# Side-chain swaps in an antibody against a Vibrio TIR domain

The antibody Fv covers a mostly helical patch on a TIR domain-containing protein from Vibrio. Two helices present methionine, tryptophan and leucine side chains among several arginines, and the loops that follow them expose backbone for hydrogen bonding. All structures and binding effects here are computed rather than measured, and may be mistaken.

Target sequence: MKIFVSYTTRDAIVTATSLFPVAETLERIGKPYVDVIHNDSADKQSRVERELMSSSLVFLLESSSIQESPWVKWELDNARRLGIPIKSIDVSQGMPSAEQILRVFQG

Starting design: VH: QVQLVQSGAEVKKPGASVKVSCKAFGYTFTDGVMHWVRQAPGQGLEWVGWIYPETGNTRYAQKFQGRVTMTRDTSISTAYMELSRLRSDDTAVYYCARHDFDFFVLALAYWGQGTMVTVSS VL: DIQMTQSPSSVSASVGDRVTIACQASQSVSSYLNWYQQRPGKAPQLLIYKASNLQSGVPSRFSGSGSGTDFTLTINSLQPEDFATYYCQQDYTQPPTFGGGTKLEIK

This is the structural model for those sequences.
Amino acid sequence: MKIFVSYTTRDAIVTATSLFPVAETLERIGKPYVDVIHNDSADKQSRVERELMSSSLVFLLESSSIQESPWVKWELDNARRLGIPIKSIDVSQGMPSAEQILRVFQG
Amino acid sequence: QVQLVQSGAEVKKPGASVKVSCKAFGYTFTDGVMHWVRQAPGQGLEWVGWIYPETGNTRYAQKFQGRVTMTRDTSISTAYMELSRLRSDDTAVYYCARHDFDFFVLALAYWGQGTMVTVSS
Amino acid sequence: DIQMTQSPSSVSASVGDRVTIACQASQSVSSYLNWYQQRPGKAPQLLIYKASNLQSGVPSRFSGSGSGTDFTLTINSLQPEDFATYYCQQDYTQPPTFGGGTKLEIK
């Protein structure tokens, strides 16, 4: 199961450092793609497009500025248009624990 | 130059299955999704589903769940749509189609010539 | 599913006329609305994408407008080769859905 992680770094709580434990937890469920961690491509947009199209679902980290990110909007628009399911978690008050993440994937 | 070439017309009896092929030319077959759209005689267009050739991932319209299977063979740049337990109302032209290469455009810019499938006793 | 309603279902017009075709969505599709032309015995051809963008190679007498739920295709100065059936289609959400078509007949 490939998991495309959608997020914005417009919010200070969301960084490569804080995303790493999220990615580690998701490795227990499937194969996560976190762009800031995993995208080493020369054509970064083409990589993001391919990873989204190949994903089983999008996992959205809803931080306070999420609606202001054109990248998140693009990712969610295309997930919707391609019929890729979206699961989300509110991270406005802090990045989630492993238990909080796993609960999202139980339903 | 992008071109989608489909297999020839089919005549089937109710209860049979049909498998339509769509061979892609002029682009990297695994770049983007391939859609299937059908059109009953004198009727409008109806989306059947899509396949992403890179992974084999599929999405089907609810109406076809359990009866349609979309596959591909990347070695020959060919997509397939198989529809089982055929009924007379499955009589239609079946098209393969794909979007443009701009990542913001999912409109179906390229179409195969269509494959007529006739289901009659 | 989003229902797409086209009107009129058919229209007769003369060469040189201005023709408009309406398309209404059962809920907002933003600008994710496409128009196709289908000549008798042929596959559909893309005319307009994202409500108002002309596909490459399409004559400038074709134009599209609208957003949300109400969209219009306009053909200025109708030509004999324009007799065909025209379909709108939303690709805002899965499943993509088509209008019922508008048959344009040249007098």

Binder residues carry H: (heavy) or L: (light) and are numbered sequentially along each chain; target residues have no prefix. Initially, CDR-H2 lies across Met53, Ser54 and Leu82, CDR-H3 reaches Trp74, and the light chain meets Arg80 and Arg81. Each trial modifies the baseline, the best design so far.

## Trial 1: L:Gln94→Ala

The L:Gln94→Ala variant is predicted to be a far better binder than the starting design. In CDR-L3, glutamine hydrogen-bonds to the Arg81 backbone and rests against Leu82 and Gly83. Alanine keeps only the backbone-to-backbone bond with Arg80.

Elsewhere, H:Val33 and H:Asn57 gain contact with Met53, H:Tyr52 trades Ser54 for Arg50, and L:Tyr32 loses its bond to Asp77. The smaller residue may let the whole Fv settle more favorably. The swap is kept.

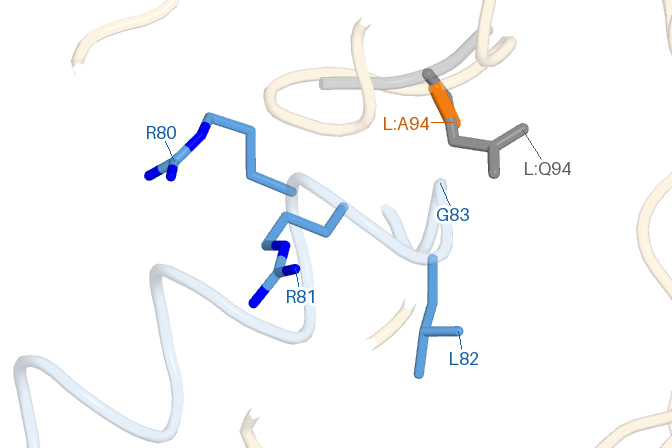
L:Gln94→Ala beside Arg80, Arg81, Leu82 and Gly83, with the old side chain gray, the new one orange and target residues blue. Only one of the repeated predictions is pictured each time, with dashes for its possible hydrogen bonds; the description keeps to bonds found in a majority of the models.

## Trial 2: H:Thr55→Ser

With H:Thr55→Ser present, the binder's hold is expected to tighten. Both side chains sit against Ser54 from CDR-H2, and neighboring H:Tyr52 now regains its own Ser54 contact. Dropping the methyl while keeping the hydroxyl may let the loop fit more closely. Serine joins the baseline.

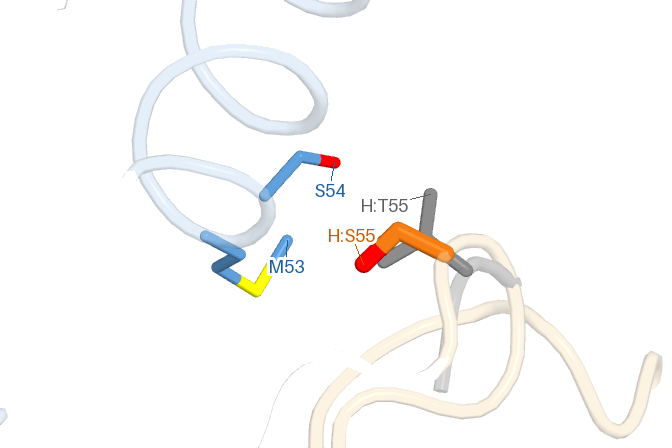
H:Thr55→Ser next to Met53 and Ser54.

## Trial 3: L:Tyr92→Trp

The L:Tyr92→Trp variant's modelled binding parallels the baseline's. Either CDR-L3 ring lies against Arg80, and the hydrogen bond from the binder's backbone to that arginine persists. The larger ring finds nothing new, so tyrosine stays.

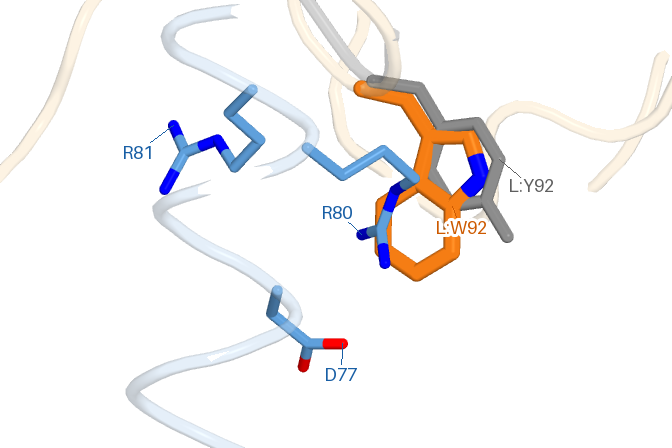
L:Tyr92→Trp with Asp77, Arg80 and Arg81.

## Trial 4: H:Asn57→Ile

Taken on its own, H:Asn57→Ile is predicted to disfavor binding strongly. This CDR-H2 asparagine hydrogen-bonds to the target backbone at Met53 and Ser55. Isoleucine still touches Ser54, but its hydrocarbon side chain cannot make those bonds, which probably explains the drop. H:Val33 also loses Met53, and a new contact between H:Glu54 and Arg50 does not compensate. The swap is discarded.

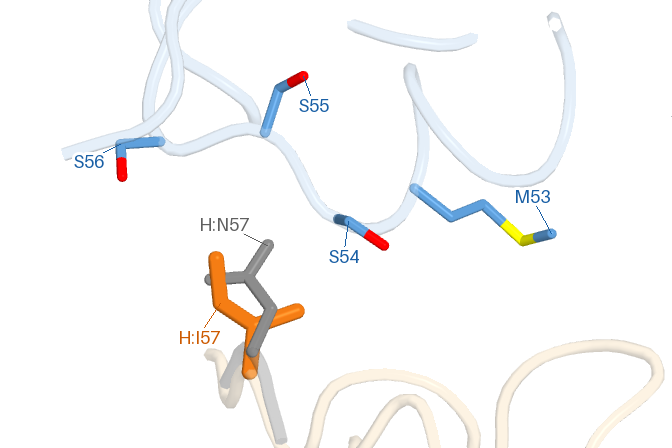
H:Asn57→Ile along the target stretch from Met53 to Ser56.

## Trial 5: H:Phe104→Leu

As for H:Phe104→Leu, the binder ends up binding about as well as before in the prediction. Leucine preserves this CDR-H3 position's contact with Trp74 and its backbone bond to Arg81. H:Arg59 picks up packing against Gly83, while H:Leu106 loses Leu82. The baseline is unchanged.

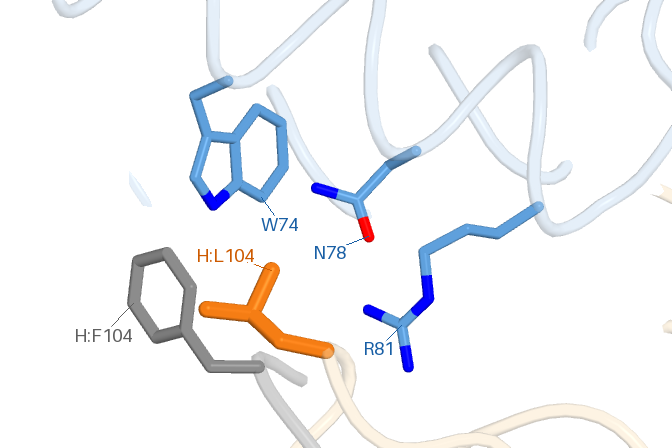
H:Phe104→Leu near Trp74, Asn78 and Arg81.

## Trial 6: H:Phe104→Val

For H:Phe104→Val, predicted binding is flat. The shorter valine no longer reaches Trp74, although the backbone bond to Arg81 survives. In this baseline, that bond may matter more than the ring's packing. Phenylalanine remains.

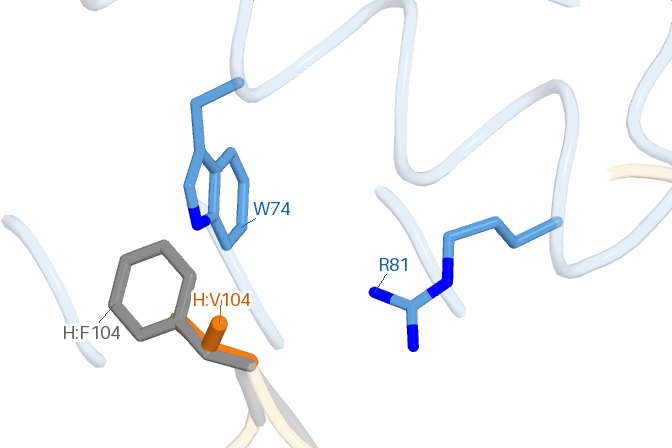
H:Phe104→Val with Trp74 and Arg81.

## Trial 7: H:Val33→Leu

The H:Val33→Leu variant looks like a better binder than the baseline, as modelled. This CDR-H1 residue touches Met53 before and after, so no new partner explains the gain. The longer leucine may fit more snugly against the flexible, nonpolar methionine. It is carried forward.

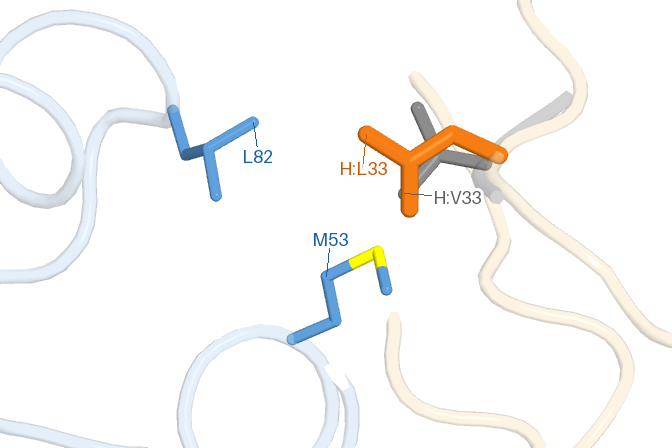
H:Val33→Leu near Met53 and Leu82.

## Trial 8: L:Pro96→Asn

With L:Pro96→Asn in place, the binder's grip is expected to hold steady. Proline makes no lasting target contact from this CDR-L3 position, whereas asparagine hydrogen-bonds to the Arg81 backbone. The cost of removing water from the amide, or of losing proline's rigidity, may cancel the benefit. Proline stays.

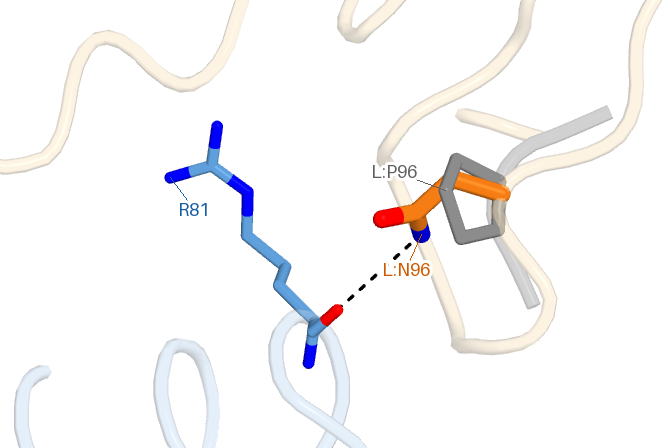
L:Pro96→Asn beside Arg81.

## Trial 9: H:Arg59→Gly/H:Phe104→Tyr/L:Tyr92→Leu

The H:Arg59→Gly/H:Phe104→Tyr/L:Tyr92→Leu variant underperforms the baseline in computed binding. Glycine removes a CDR-H2 hydrogen bond to the Ser56 backbone. In the current baseline, H:Phe104 nestles among Glu49, Met53, Trp74, Asn78 and Leu82; tyrosine packs only against Trp74, adding a hydrogen bond there and keeping the backbone bond to Arg81.

L:Leu92 merely grazes the target and lacks the bond to Arg80, which L:Thr93 also stops touching. With losses at all three sites, no single swap can be blamed. None is kept.

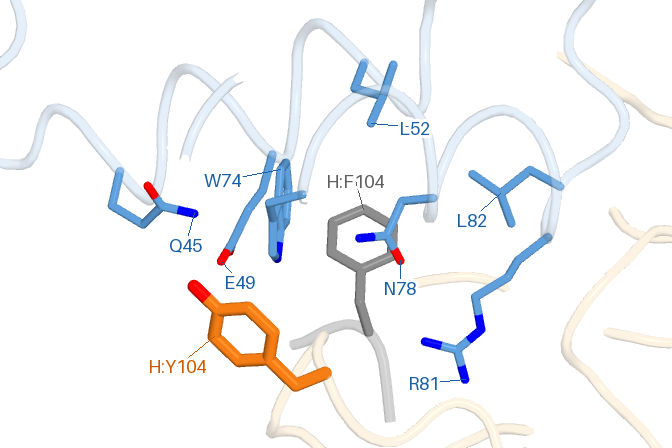
H:Phe104→Tyr among Glu49, Trp74, Asn78, Arg81 and Leu82.

## Trial 10: H:Trp50→Gly/H:Ser55→Thr/H:Arg59→Trp

Taken together, H:Trp50→Gly/H:Ser55→Thr/H:Arg59→Trp is predicted to weaken binding greatly. H:Trp50 both covers Leu82 and hydrogen-bonds to its backbone, and glycine does neither. H:Trp59 gives up the Ser56 bond and only brushes Leu82 and Gly83, while H:Thr55 still meets Ser54.

Nearby, H:Asn57 shifts a backbone bond from Met53 to Ser54, and H:Tyr52 loses Arg50. Removing H:Trp50 is a plausible cause, but these CDR-H2 swaps are not separated. The baseline stands.

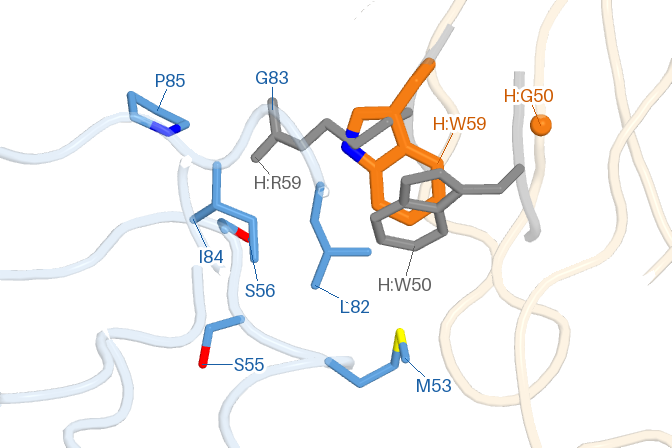
H:Arg59→Trp and H:Trp50→Gly near Met53, Ser56, Leu82 and Gly83.

## Trial 11: L:Thr93→Glu

After L:Thr93→Glu, the binder is expected to bind about as well as before. Both CDR-L3 residues lean against Arg80. Despite its complementary charge, glutamate forms no salt bridge in the model, and it is not adopted.

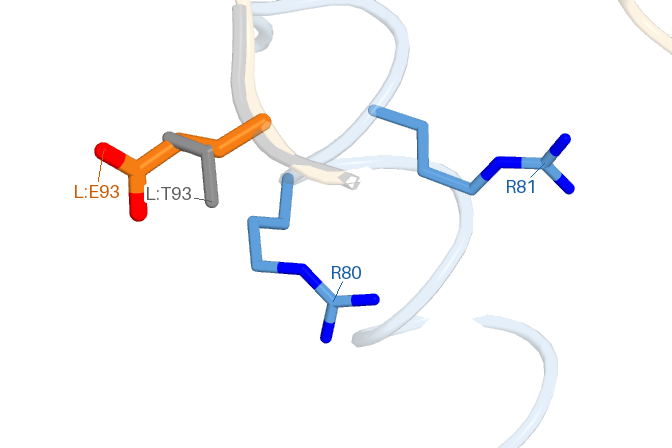
L:Thr93→Glu beside Arg80 and Arg81.

## Trial 12: L:Thr93→Ser

The prediction for L:Thr93→Ser is that binding stays level. Serine maintains the Arg80 contact without threonine's methyl. Together with the glutamate result, this suggests a position tolerant of different polar side chains. Threonine is retained.

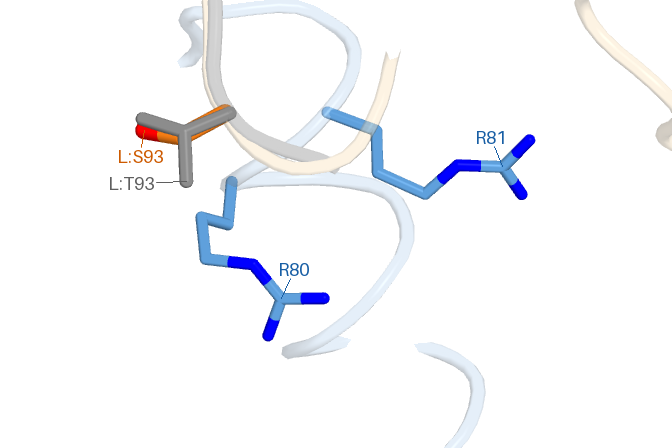
L:Thr93→Ser with Arg80 and Arg81.

## Trial 13: H:Trp50→Val/H:Leu106→Trp/L:Tyr32→Trp

The H:Trp50→Val/H:Leu106→Trp/L:Tyr32→Trp variant is predicted to be a far worse binder than the baseline. Beforehand, H:Trp50 holds Leu82, H:Leu106 in CDR-H3 touches Arg81 and Leu82, and L:Tyr32 in CDR-L1 flanks Arg81.

The variant cannot be placed reliably on the target, so its contacts are unknown. Removing one large ring while adding bulk at two other sites could spoil the fit around Arg81 and Leu82, but this is conjecture. All three swaps are dropped.

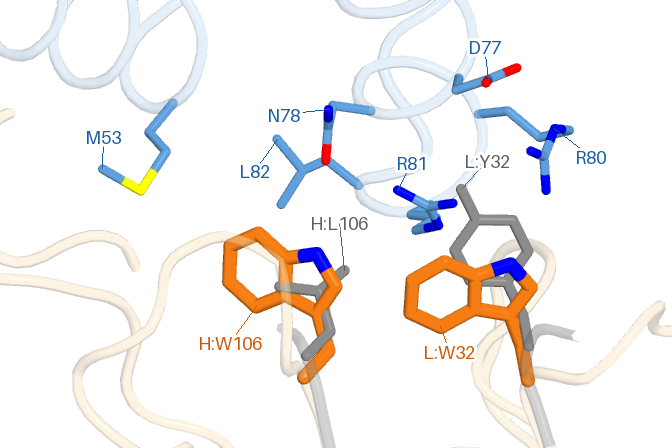
H:Leu106→Trp and L:Tyr32→Trp with Asp77, Arg80, Arg81 and Leu82.

## Trial 14: L:Tyr92→Asp

With L:Tyr92→Asp present, the modelled hold on the target stays about the same. Aspartate keeps the backbone bond to Arg80 and replaces ring packing with a salt bridge. The two ways of engaging arginine seem roughly equivalent, perhaps because water competes for the charges. The baseline keeps tyrosine.

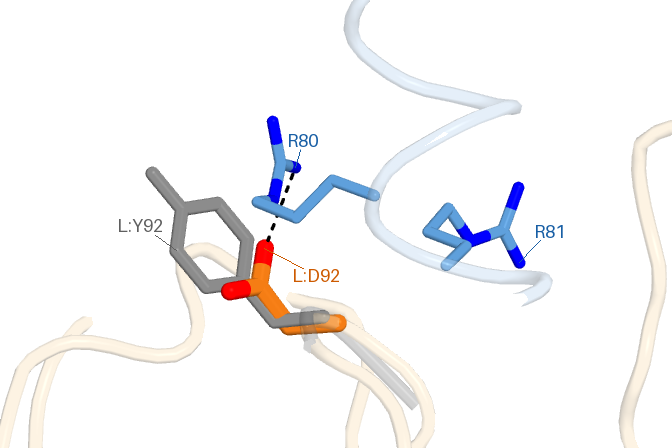
L:Tyr92→Asp next to Arg80 and Arg81.

## Trial 15: H:Tyr52→Trp

The H:Tyr52→Trp variant's predicted binding falls far below the baseline's. Tyrosine spans Arg50, Met53 and Ser54 from CDR-H2, whereas tryptophan misses Arg50. H:Ser55 and H:Asn57 both stop packing against Ser54, and H:Asn57 moves a backbone bond from Met53 to Ser54.

The bulkier ring appears to push the loop out of position. New contacts from H:His99 to Met53 and from H:Phe103 to Arg50 do not make up for it, and the swap is rejected.

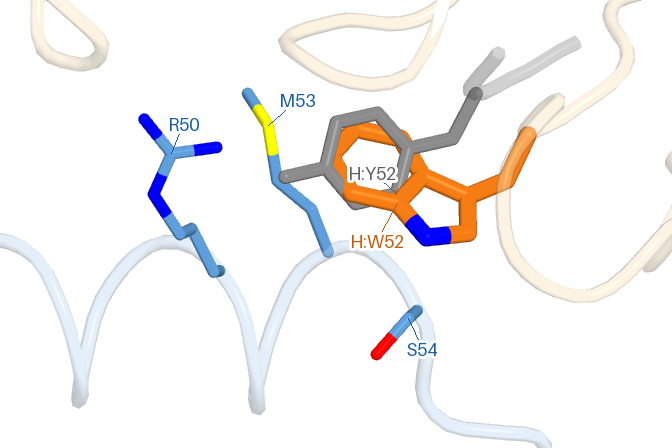
H:Tyr52→Trp with Arg50, Met53 and Ser54.

## Trial 16: H:Tyr52→Phe/H:Phe103→Pro/L:Tyr92→Asp

As a set, H:Tyr52→Phe/H:Phe103→Pro/L:Tyr92→Asp is computed to favor binding. H:Phe52 keeps Arg50, Met53 and Ser54 without the hydroxyl. In CDR-H3, H:Pro103 meets Met53, where the old ring touched Glu49 and Trp74. L:Asp92 again forms its salt bridge with Arg80.

In addition, H:Glu54 gains packing and a salt bridge with Arg50, and H:Ser55 hydrogen-bonds to Ser54. The aspartate alone is neutral in trial 14, which points toward the heavy-chain swaps or a combined effect, though neither heavy-chain swap is isolated. All three enter the baseline.

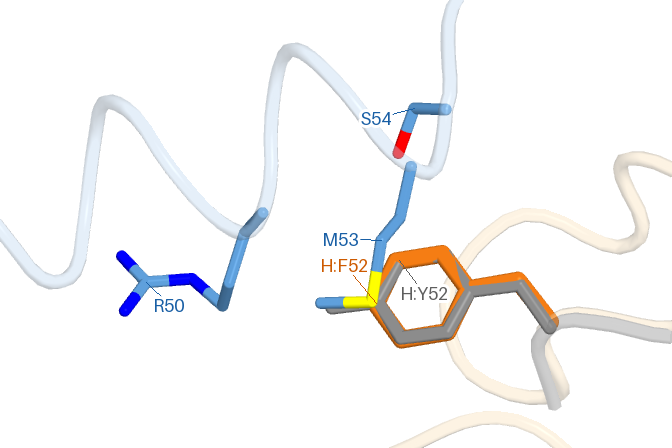
H:Tyr52→Phe with Arg50, Met53 and Ser54.

## Trial 17: H:Arg59→Ala

As for H:Arg59→Ala, predicted binding ends up about where it was. Arginine hydrogen-bonds to the backbone of Ser56 and Gly83, while alanine makes only a glancing contact with Leu82. Those bonds seem to add little overall, perhaps because immobilizing a long, flexible side chain has its own cost. Arginine stays.

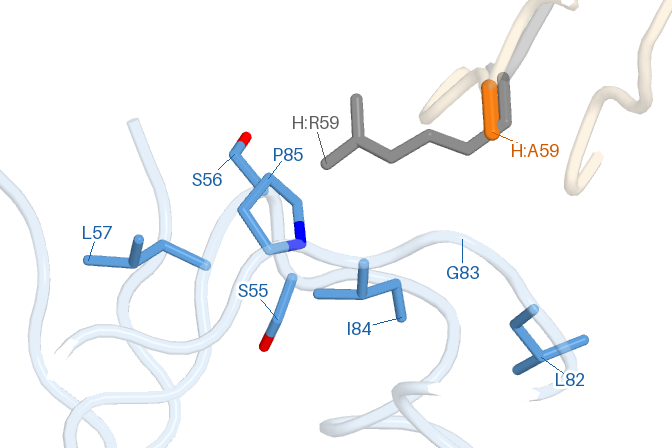
H:Arg59→Ala near Ser56, Leu82 and Gly83.

## The final design and what this target wants

The best design comes from trial 16 and is predicted to bind far better than the start. It carries H:Val33→Leu/H:Tyr52→Phe/H:Thr55→Ser/H:Phe103→Pro/L:Tyr92→Asp/L:Gln94→Ala.

Final design: VH: QVQLVQSGAEVKKPGASVKVSCKAFGYTFTDGLMHWVRQAPGQGLEWVGWIFPESGNTRYAQKFQGRVTMTRDTSISTAYMELSRLRSDDTAVYYCARHDFDPFVLALAYWGQGTMVTVSS VL: DIQMTQSPSSVSASVGDRVTIACQASQSVSSYLNWYQQRPGKAPQLLIYKASNLQSGVPSRFSGSGSGTDFTLTINSLQPEDFATYYCQQDDTAPPTFGGGTKLEIK

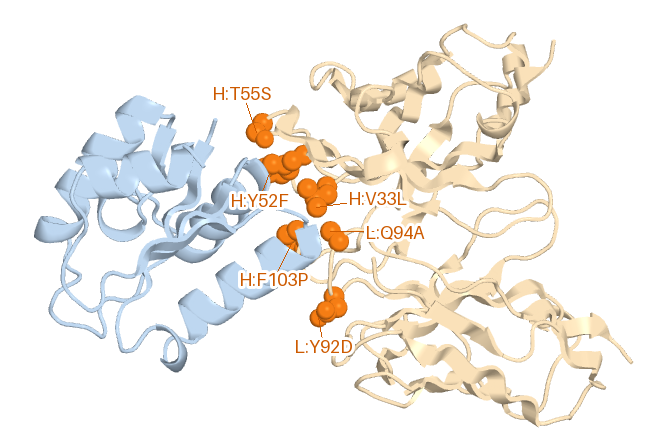
The final complex, with the target pale blue, the binder pale orange and side chains that differ from the start as orange spheres.

Around Met53 and Ser54, the predictions favor close nonpolar packing alongside hydrogen bonds to the target backbone. That means leucine at H:33, a single aromatic ring at H:52, a small serine at H:55 and asparagine at H:57. H:Phe52 and H:Pro103, with the accompanying salt bridge from H:Glu54 to Arg50, are supported only as part of a combination.

From Arg80 to Leu82, the modelled interface rests on H:Trp50, H:Leu106, L:Tyr32, the L:Asp91 salt bridge and the CDR-L3 backbone, with alanine much preferred to glutamine at L:94. H:Phe104 fills the space beside Trp74, although smaller nonpolar residues match it in an earlier baseline. L:92 accepts an aromatic ring or aspartate, L:93 accepts serine or glutamate, and H:59 tolerates alanine.

The predictions argue against tryptophan at H:52, isoleucine in place of the H:57 amide, and the tested combinations that remove H:Trp50. They also give little reward for simply adding a hydrogen bond or salt bridge from CDR-L3. The single swaps they favor are adjustments of side-chain size.